Biochemist: The target is a translational machinery component from Agaricomycetes, possibly a single domain of it.

Target sequence: MDKSLSTRAEIYAVYVKSTRTNTITTLTRPNGNPVRTLTGGNLGFKGGNRSSYEAGYKCAVEIFKALEEEMKKTTEPKWQLYLNGFGQGREAIQKALMATEGQVVKPNLIRVTDKTPIKIGGTRAQKRKRR

Starting binder: QELTFDLSEDNLDIMLLLFFFVAGNGSFGPSDLRELLKSVESEDFPFSNFSDEIIEYLEEMAEDNEGDEEIARLIRRLIRVIRKQQ

Computed backbone of the complex, before any changes:
């Protein structure tokens, strides 16, 4: 029997990529394997509506449901959230997390990270507000 | 550069609100700031593990909004309240 001690937290991850044209949510298991990837298109939104707030919100709710099901498989599951991009899905995930739809998973959230690239060339002059 | 907040059970909701405000793209108005201030000022729980980096982000936001006196004032008030709770 292998006696090596390996202590690994049961930490799931949700990645939300919000572009001008789409919202993509991905759930991964603690080992890094993807469980589910959802997009506006997967959920029935067409054309320009795939990047809409409504599409992003539905992606968020559905990925939280998937996370909920995965967390039932562990004793004290935790998760972390990664955000990338400033599409409407970013606001949608925030609202869904703070709403009723996020209440089951929210207490187990231990870290949130913004991975959005914020500048090219390394100067503040590249920083822009959204309209 | 990545902005990361570690969350605790005591401060989860307010830390998330602050995270989304700080990590936002500047899409907010005075009513959004007043609601955030109300939440922070409620003082239902102490702040935990706030870094000077977060204050620096808020100071940059105040500078970016100097053209709107009300927004800049509200952001600076937010900075003051957070500092008092550290």
């Amino acid at each position: 029997m292998d006696k090596s001690l390996s202590t690994r937290a049961e930490i799931y991850a949700v990645y939300v990529k919000s572009t001008r044209t789409n919202t993509i949510t991905t759930l991964t298991r603690p080992n890094g394997n993807p469980v589910r990837t959802l997009t506006g298109g997967n959920l029935g939104f067409k054309g320009g509506n795939r990047s809409s707030y409504e599409a992003g919100y539905k992606c968020a709710v559905e990925i939280f449901k998937a996370l909920e099901e995965e967390m039932k498989k562990t004793t004290e599951p935790k998760w972390q959230l990664y955000l990338n991009g400033f599409g409407q899905g970013r606001e949608a995930i925030q609202k869904a997390l703070m709403a009723t739809e996020g209440q089951v998973v929210k207490p187990n959230l231990i870290r949130v990270t913004d991975k959005t690239p914020i500048k090219i060339g390394g100067t503040r002059a590249q920083k822009r507000k959204r309209r | 550069q990545e902005l990361t907040f570690d969350l605790s059970e005591d401060n989860l909701d307010i830390m998330l609100l602050l995270f989304f405000f700080v990590a936002g793209n500047g899409s907010f108005g005075p009513s959004d700031l007043r609601e955030l201030l109300k939440s922070v000022e409620s003082e239902d729980f102490p702040f935990s593990n706030f870094s000077d980096e977060i204050i620096e982000y808020l100071e940059e936001m105040a500078e970016d909004n100097e053209g709107d006196e009300e927004i800049a004032r509200l952001i600076r008030r937010l900075i003051r309240v957070i500092r008092k709770q550290q």

Structural biologist: The structures and the changes in binding all come from computation, not measurement.

Biochemist: The first trial is Phe5Tyr + Leu17Phe. Binder Phe5 makes a backbone hydrogen bond with target Val112, and binder Leu17 rests against target Met98. Is predicted binding stronger than for the starting design, our baseline?

Structural biologist: No, it is far weaker, and no reliable bound arrangement emerges. Both side chains grow, so crowding is plausible, but there are no contacts to confirm it.

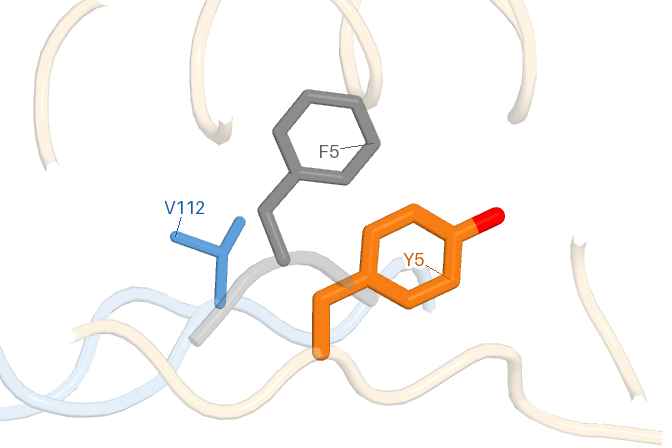
Phe5Tyr beside target Val112, with the old side chain gray, the new one orange and target residues blue. The close-ups each come from a single predicted structure, whose polar contacts are dashed; the text follows the consensus of the predictions, so the two can differ.

Biochemist: Take Phe5Asp + Leu7Met + Phe20Tyr + Glu60Asn. Phe5 pairs with the target strand, loop residue Leu7 lies along target residues Leu109 to Val112, and helical Phe20 meets target Leu83 and Gln94. Glu60 has no lasting contact. True or false: predicted binding changes very little.

Structural biologist: False; it deteriorates sharply, with no credible complex. Charge or a hydroxyl may be costly in place of phenylalanine, but no single edit can be blamed.

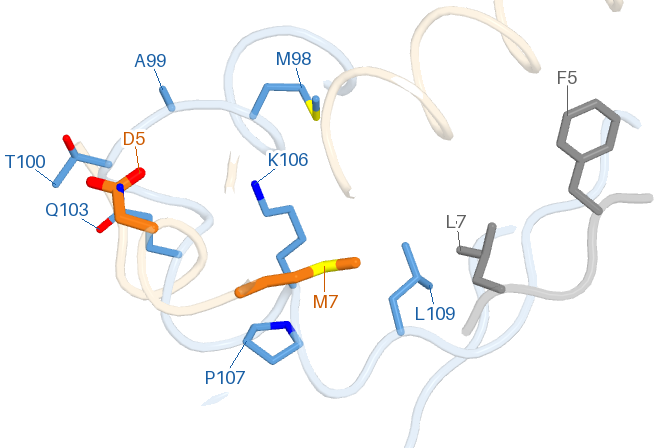
Leu7Met and Phe5Asp overlaid on the baseline pose, near target residues including Met98, Lys106 and Leu109.

Biochemist: Phe19, in the binder's first helix, covers target Leu83, Val112, Thr113 and Asp114. With the strand-pairing Phe5 also changed, does Phe5Tyr + Phe19Ile enhance predicted binding?

Structural biologist: No, it is greatly diminished, and the binder cannot be placed reliably. Phe5Tyr recurs, which makes it suspect, although isoleucine may also cover less surface than Phe19.

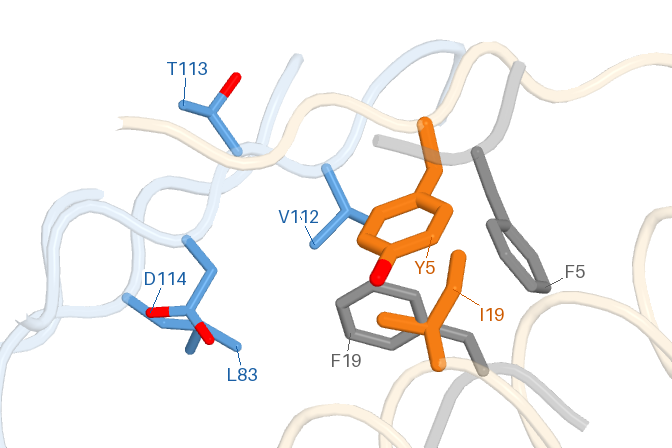
Phe19Ile and Phe5Tyr with target Leu83, Val112, Thr113 and Asp114.

Biochemist: Does Leu7Trp + Phe20Leu strengthen predicted binding? Leu7 also makes a backbone hydrogen bond with target Ile110, while Phe20 leans on target Leu83 and Gln94.

Structural biologist: No, it weakens severely, again without a trustworthy complex. Tryptophan may be too bulky for one site, or leucine too small for the other.

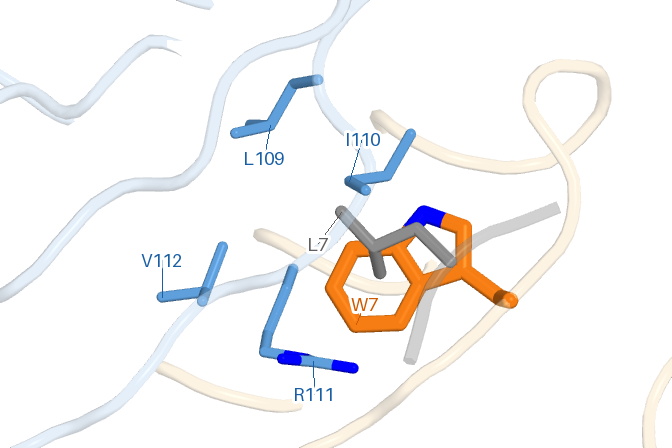
Leu7Trp with target Leu109, Ile110, Arg111 and Val112.

Biochemist: In Glu2Asn + Leu12Tyr, Glu2 touches target Thr113 and forms a salt bridge with target Lys115, while Leu12 meets target Lys106 and Pro107. True or false: predicted binding hardly moves.

Structural biologist: False; it falls steeply, and no dependable pose appears. Either the lost charge or tyrosine's bulk could be responsible.

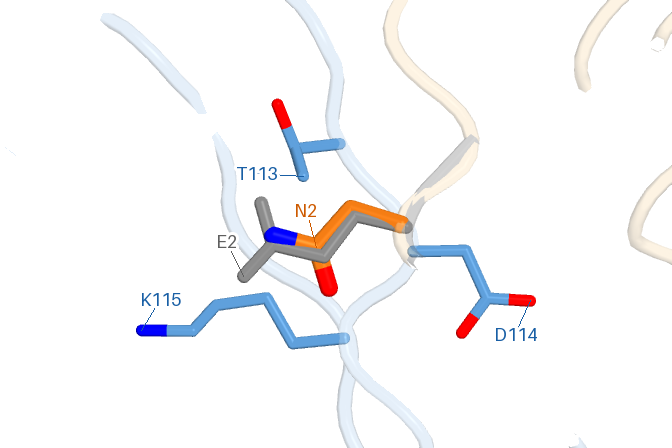
Glu2Asn with target Thr113, Asp114 and Lys115.

Biochemist: Does Phe5Met + Ala23Thr + Ile82Val + Gln85Lys enhance predicted binding? Phe5 pairs with target Val112, and Ala23's backbone bonds to target Arg90. The other two, in the fourth helix, have no persistent contacts.

Structural biologist: Yes, and this becomes the baseline. Met5 keeps the backbone pairing, while Thr23 hydrogen-bonds to target Arg90 and touches Asp114. A small hydroxyl-bearing side chain plausibly suits that polar spot, though the four edits share the credit.

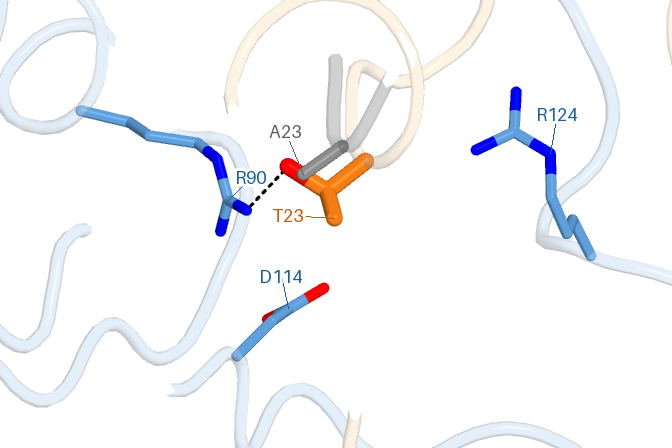
Ala23Thr with target Arg90, Asp114 and Arg124.

Biochemist: Leu7 still spans target Leu109 to Val112, and Leu12 now touches only target Lys106. Does Leu7Ile + Leu12Phe give stronger predicted binding?

Structural biologist: No, it weakens. Phe12 adds target Leu109, but Ile7 loses Arg111, and binder Phe19 loses Leu83. Isoleucine's branching close to the backbone may fit less well.

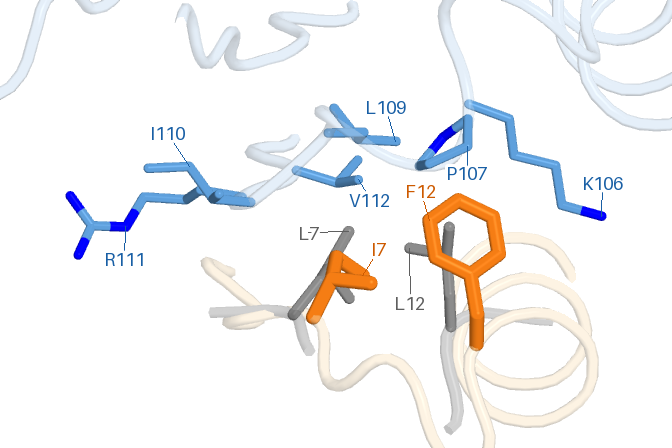
Leu7Ile and Leu12Phe with target Lys106, Pro107 and Leu109 to Val112.

Biochemist: Consider Glu2Pro + Tyr57Arg. Glu2 has its salt bridge to target Lys115, and Tyr57, in the third helix, lies against target Arg124. True or false: predicted binding stays much the same.

Structural biologist: False; it improves, giving a new baseline. Pro2 only grazes target Thr113 and Asp114, and Arg57 holds no contact. Binder Asp13 gains target Met98, while Phe19 loses Leu83. The contacts don't explain the gain, but the salt bridge looks dispensable, which points toward Leu12Tyr in the fifth trial.

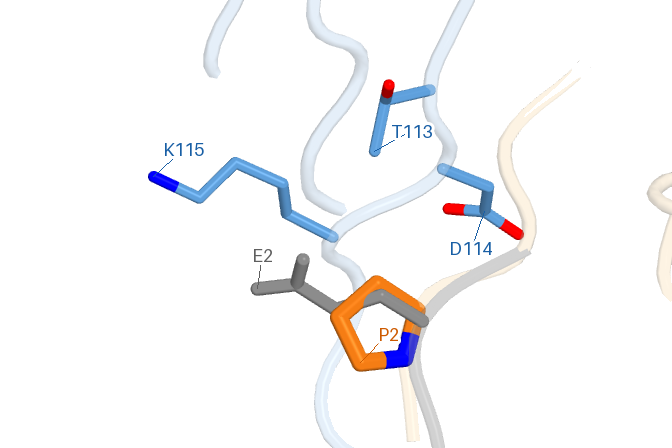
Glu2Pro with target Thr113, Asp114 and Lys115.

Biochemist: Binder Asp64 forms a salt bridge with target Arg124, whereas Glu70 has no regular partner. Does Asp64Ser + Glu70His enhance predicted binding?

Structural biologist: No, it is essentially unaltered, so the baseline stays. Neither new residue engages the target, suggesting this salt bridge also contributes little.

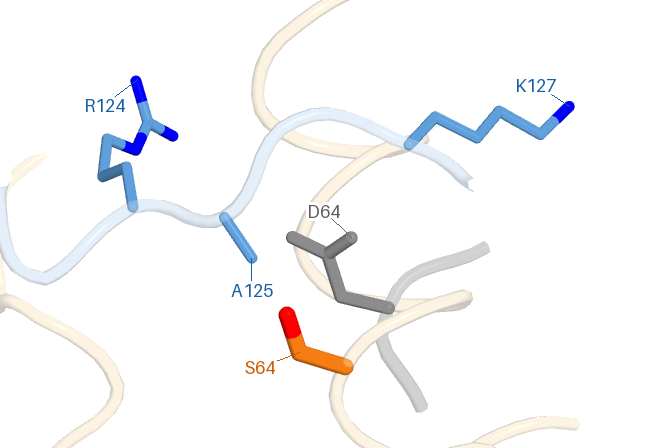
Asp64Ser with target Arg124, Ala125 and Lys127.

Biochemist: Does Leu12Ala + Asp68Ile strengthen predicted binding? Leu12 here touches target Lys106 and Pro107, and loop residue Asp68 has no stable contact.

Structural biologist: No, it weakens. Neither replacement holds onto the target, and binder Leu7 loses target Arg111 and Val112, although Phe19 regains Leu83. Alanine is probably too short to support this edge of the interface.

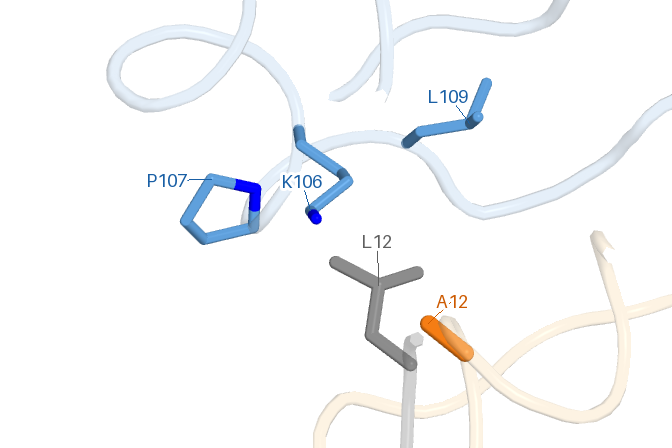
Leu12Ala with target Lys106, Pro107 and Leu109.

Biochemist: Pro2Ala + Leu7Gln changes a residue brushing target Thr113 and Asp114, and another spanning target Leu109 to Val112. True or false: predicted binding changes little.

Structural biologist: False; it deteriorates, and the binder shifts. Ala2 brushes the same residues. Gln7 keeps the backbone bond but lies against only target Ile110, so a polar amide seems a poor match for this largely hydrophobic patch.

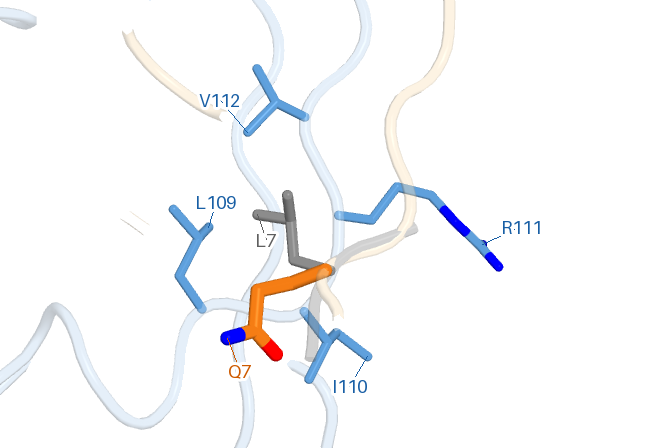
Leu7Gln with target Leu109, Ile110, Arg111 and Val112.

Biochemist: Phe19 currently covers target Val112, Thr113 and Asp114, and Glu60 skims target Arg124. Does Phe19Leu + Glu60Pro enhance predicted binding?

Structural biologist: No, it is diminished. Leu19 retains only target Val112, and Pro60 loses touch. Binder Phe20 gains target Leu97 and Met98, but Leu7 and Leu16 lose contacts. The missing ring may matter, as may proline's disruption of a helix.

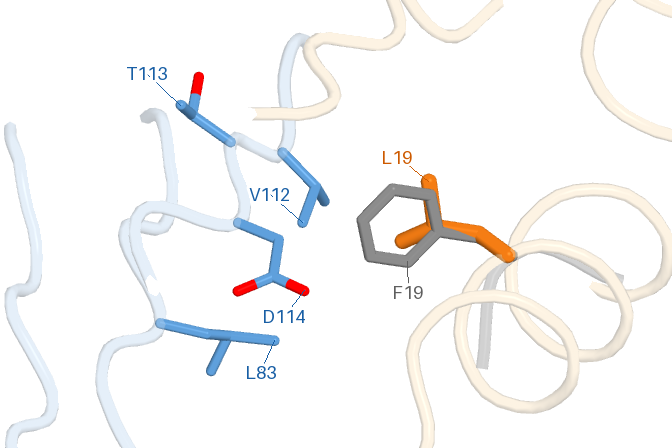
Phe19Leu with target Leu83, Val112, Thr113 and Asp114.

Biochemist: Does Leu3Phe + Val81Ala strengthen predicted binding? Leu3 pairs through its backbone with target Asp114, and Val81 has no sustained contact.

Structural biologist: Yes, and both edits join the baseline. Phe3 keeps the pairing, and Ala81 stays clear. Binder Phe19 regains target Leu83 while Asp13 loses Met98, so the benefit may be an indirect reseating of the helix.

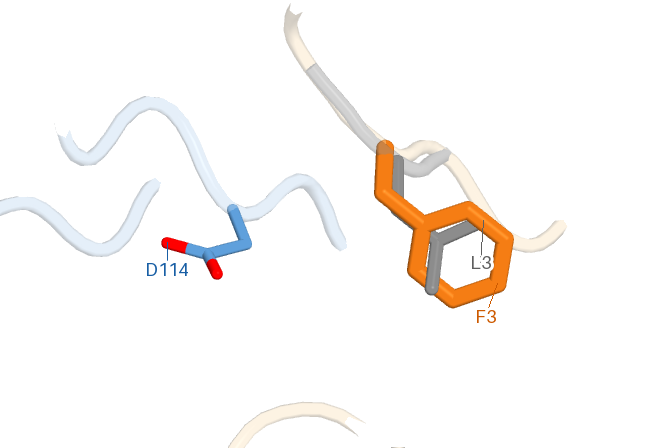
Leu3Phe with target Asp114.

Biochemist: In Pro2Tyr + Phe3Val, Pro2 lightly touches target Thr113 and Asp114, and Phe3 pairs with Asp114. True or false: predicted binding is nearly unchanged.

Structural biologist: False; it deteriorates. Tyr2 settles against target Thr113 and Lys115, and Val3 keeps the backbone bond. The contacts offer no explanation; adding some is evidently no guarantee of improvement.

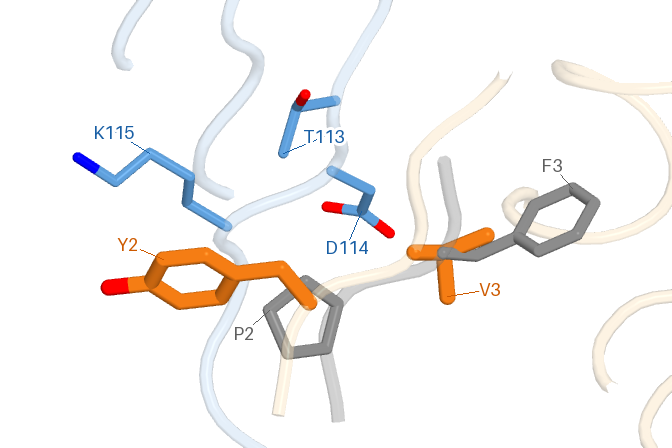
Phe3Val and Pro2Tyr with target Thr113, Asp114 and Lys115.

Biochemist: Does Phe19His + Phe20Leu enhance predicted binding? Both rings touch target Leu83, with Phe19 also covering Val112 to Asp114, and Phe20 reaching Gln94.

Structural biologist: No, it is greatly diminished. His19 keeps target Val112 and Asp114, and Leu20 keeps Gln94, but neither reaches Leu83. Binder Thr23 also loses its backbone bond to target Arg90. Large nonpolar rings probably anchor this stretch of helix.

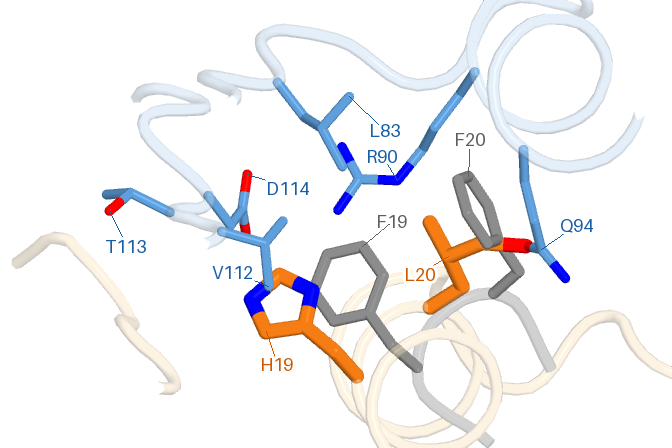
Phe19His and Phe20Leu with target Leu83, Arg90, Gln94 and Val112 to Asp114.

Biochemist: Leu12 touches target Lys106, and Phe19 covers its usual patch, including target Leu83. Does Leu12Gln + Phe19Met give stronger predicted binding?

Structural biologist: No, it weakens. Gln12 hydrogen-bonds to the backbone of target Lys106 and Leu109, but Met19 keeps only Val112 and Thr113, and binder Leu7 loses Arg111 and Val112. The new bonds apparently cannot repay the lost packing.

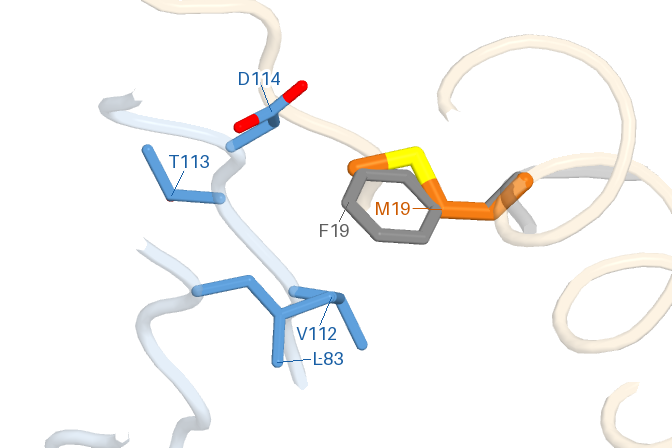
Phe19Met with target Leu83, Val112, Thr113 and Asp114.

Biochemist: Ser8Thr + Glu69Pro alters a loop residue and a fourth-helix residue, neither in lasting contact with the target. True or false: predicted binding changes very little.

Structural biologist: False; it improves, making this the baseline. Neither new residue engages the target, and binder Leu17 loses target Met98, so contacts don't account for it. Proline might stabilize the start of its helix.

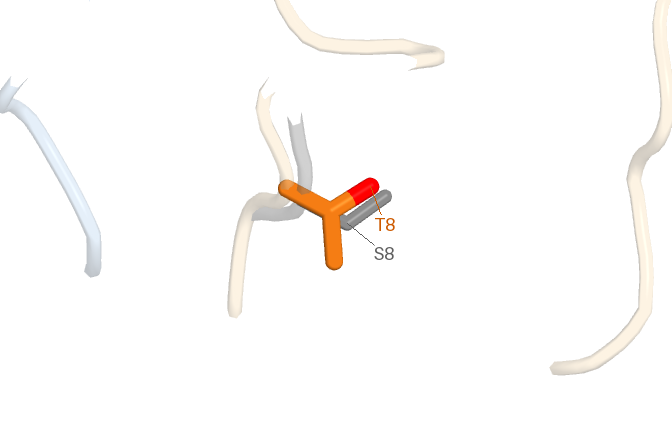
Ser8Thr, with no target residue near enough to draw.

Biochemist: Does Asp6Thr + Leu7Lys + Leu16Ala + Phe20Met enhance predicted binding? Asp6 forms a salt bridge with target Arg111. Leu7 spans target Leu109 to Val112, Leu16 meets Leu97, Met98 and Leu109, and Phe20 meets Leu83 and Gln94.

Structural biologist: No, it is drastically diminished, with no convincing complex. Removing a salt bridge, putting charge at position 7 and trimming hydrophobic side chains probably undermines the interface in several places.

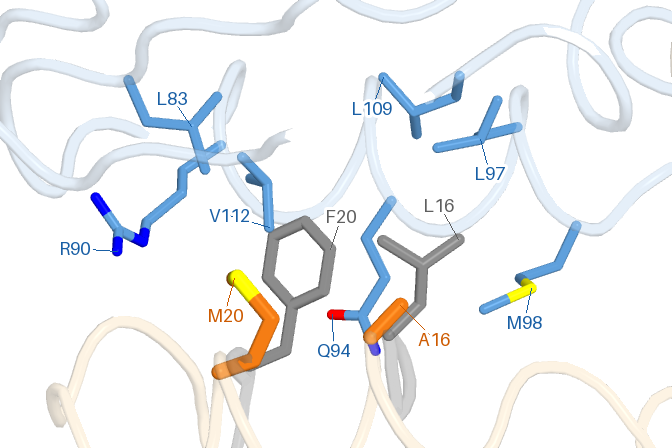
Leu16Ala and Phe20Met overlaid on the baseline pose, near target residues including Leu83, Gln94, Leu97 and Met98.

Biochemist: Which design comes out best overall?

Structural biologist: The baseline set by Ser8Thr + Glu69Pro, predicted to bind far better than the start. It also carries Glu2Pro + Leu3Phe + Phe5Met + Ala23Thr + Tyr57Arg + Val81Ala + Ile82Val + Gln85Lys.

Its sequence: QPFTMDLTEDNLDIMLLLFFFVTGNGSFGPSDLRELLKSVESEDFPFSNFSDEIIERLEEMAEDNEGDPEIARLIRRLIRAVRKKQ

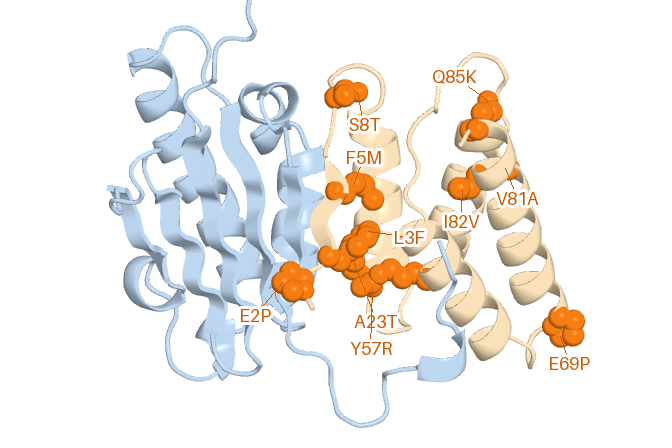
The final complex, target pale blue and binder pale orange, with side chains that differ from the start as orange spheres.

Biochemist: What does this target want from a binder?

Structural biologist: The predictions favor backbone pairing from binder positions 3, 5 and 7 to target Asp114, Val112 and Ile110, alongside a hydrophobic helix face. They favor leucine at 7, 12 and 16, around target Leu109, and phenylalanine at 19 and 20, over target Leu83. Small, polar Thr23 suits target Arg90. Binder Asp6 and Asp13 keep salt bridges to target Arg111 and Lys106, while those from positions 2 and 64 appear expendable.

They disfavor tyrosine or aspartate at 5, where methionine is accepted, and every replacement tried at 7, 12, 19 and 20, especially those at 20. No edit appears alone, so these preferences are inferences from combinations.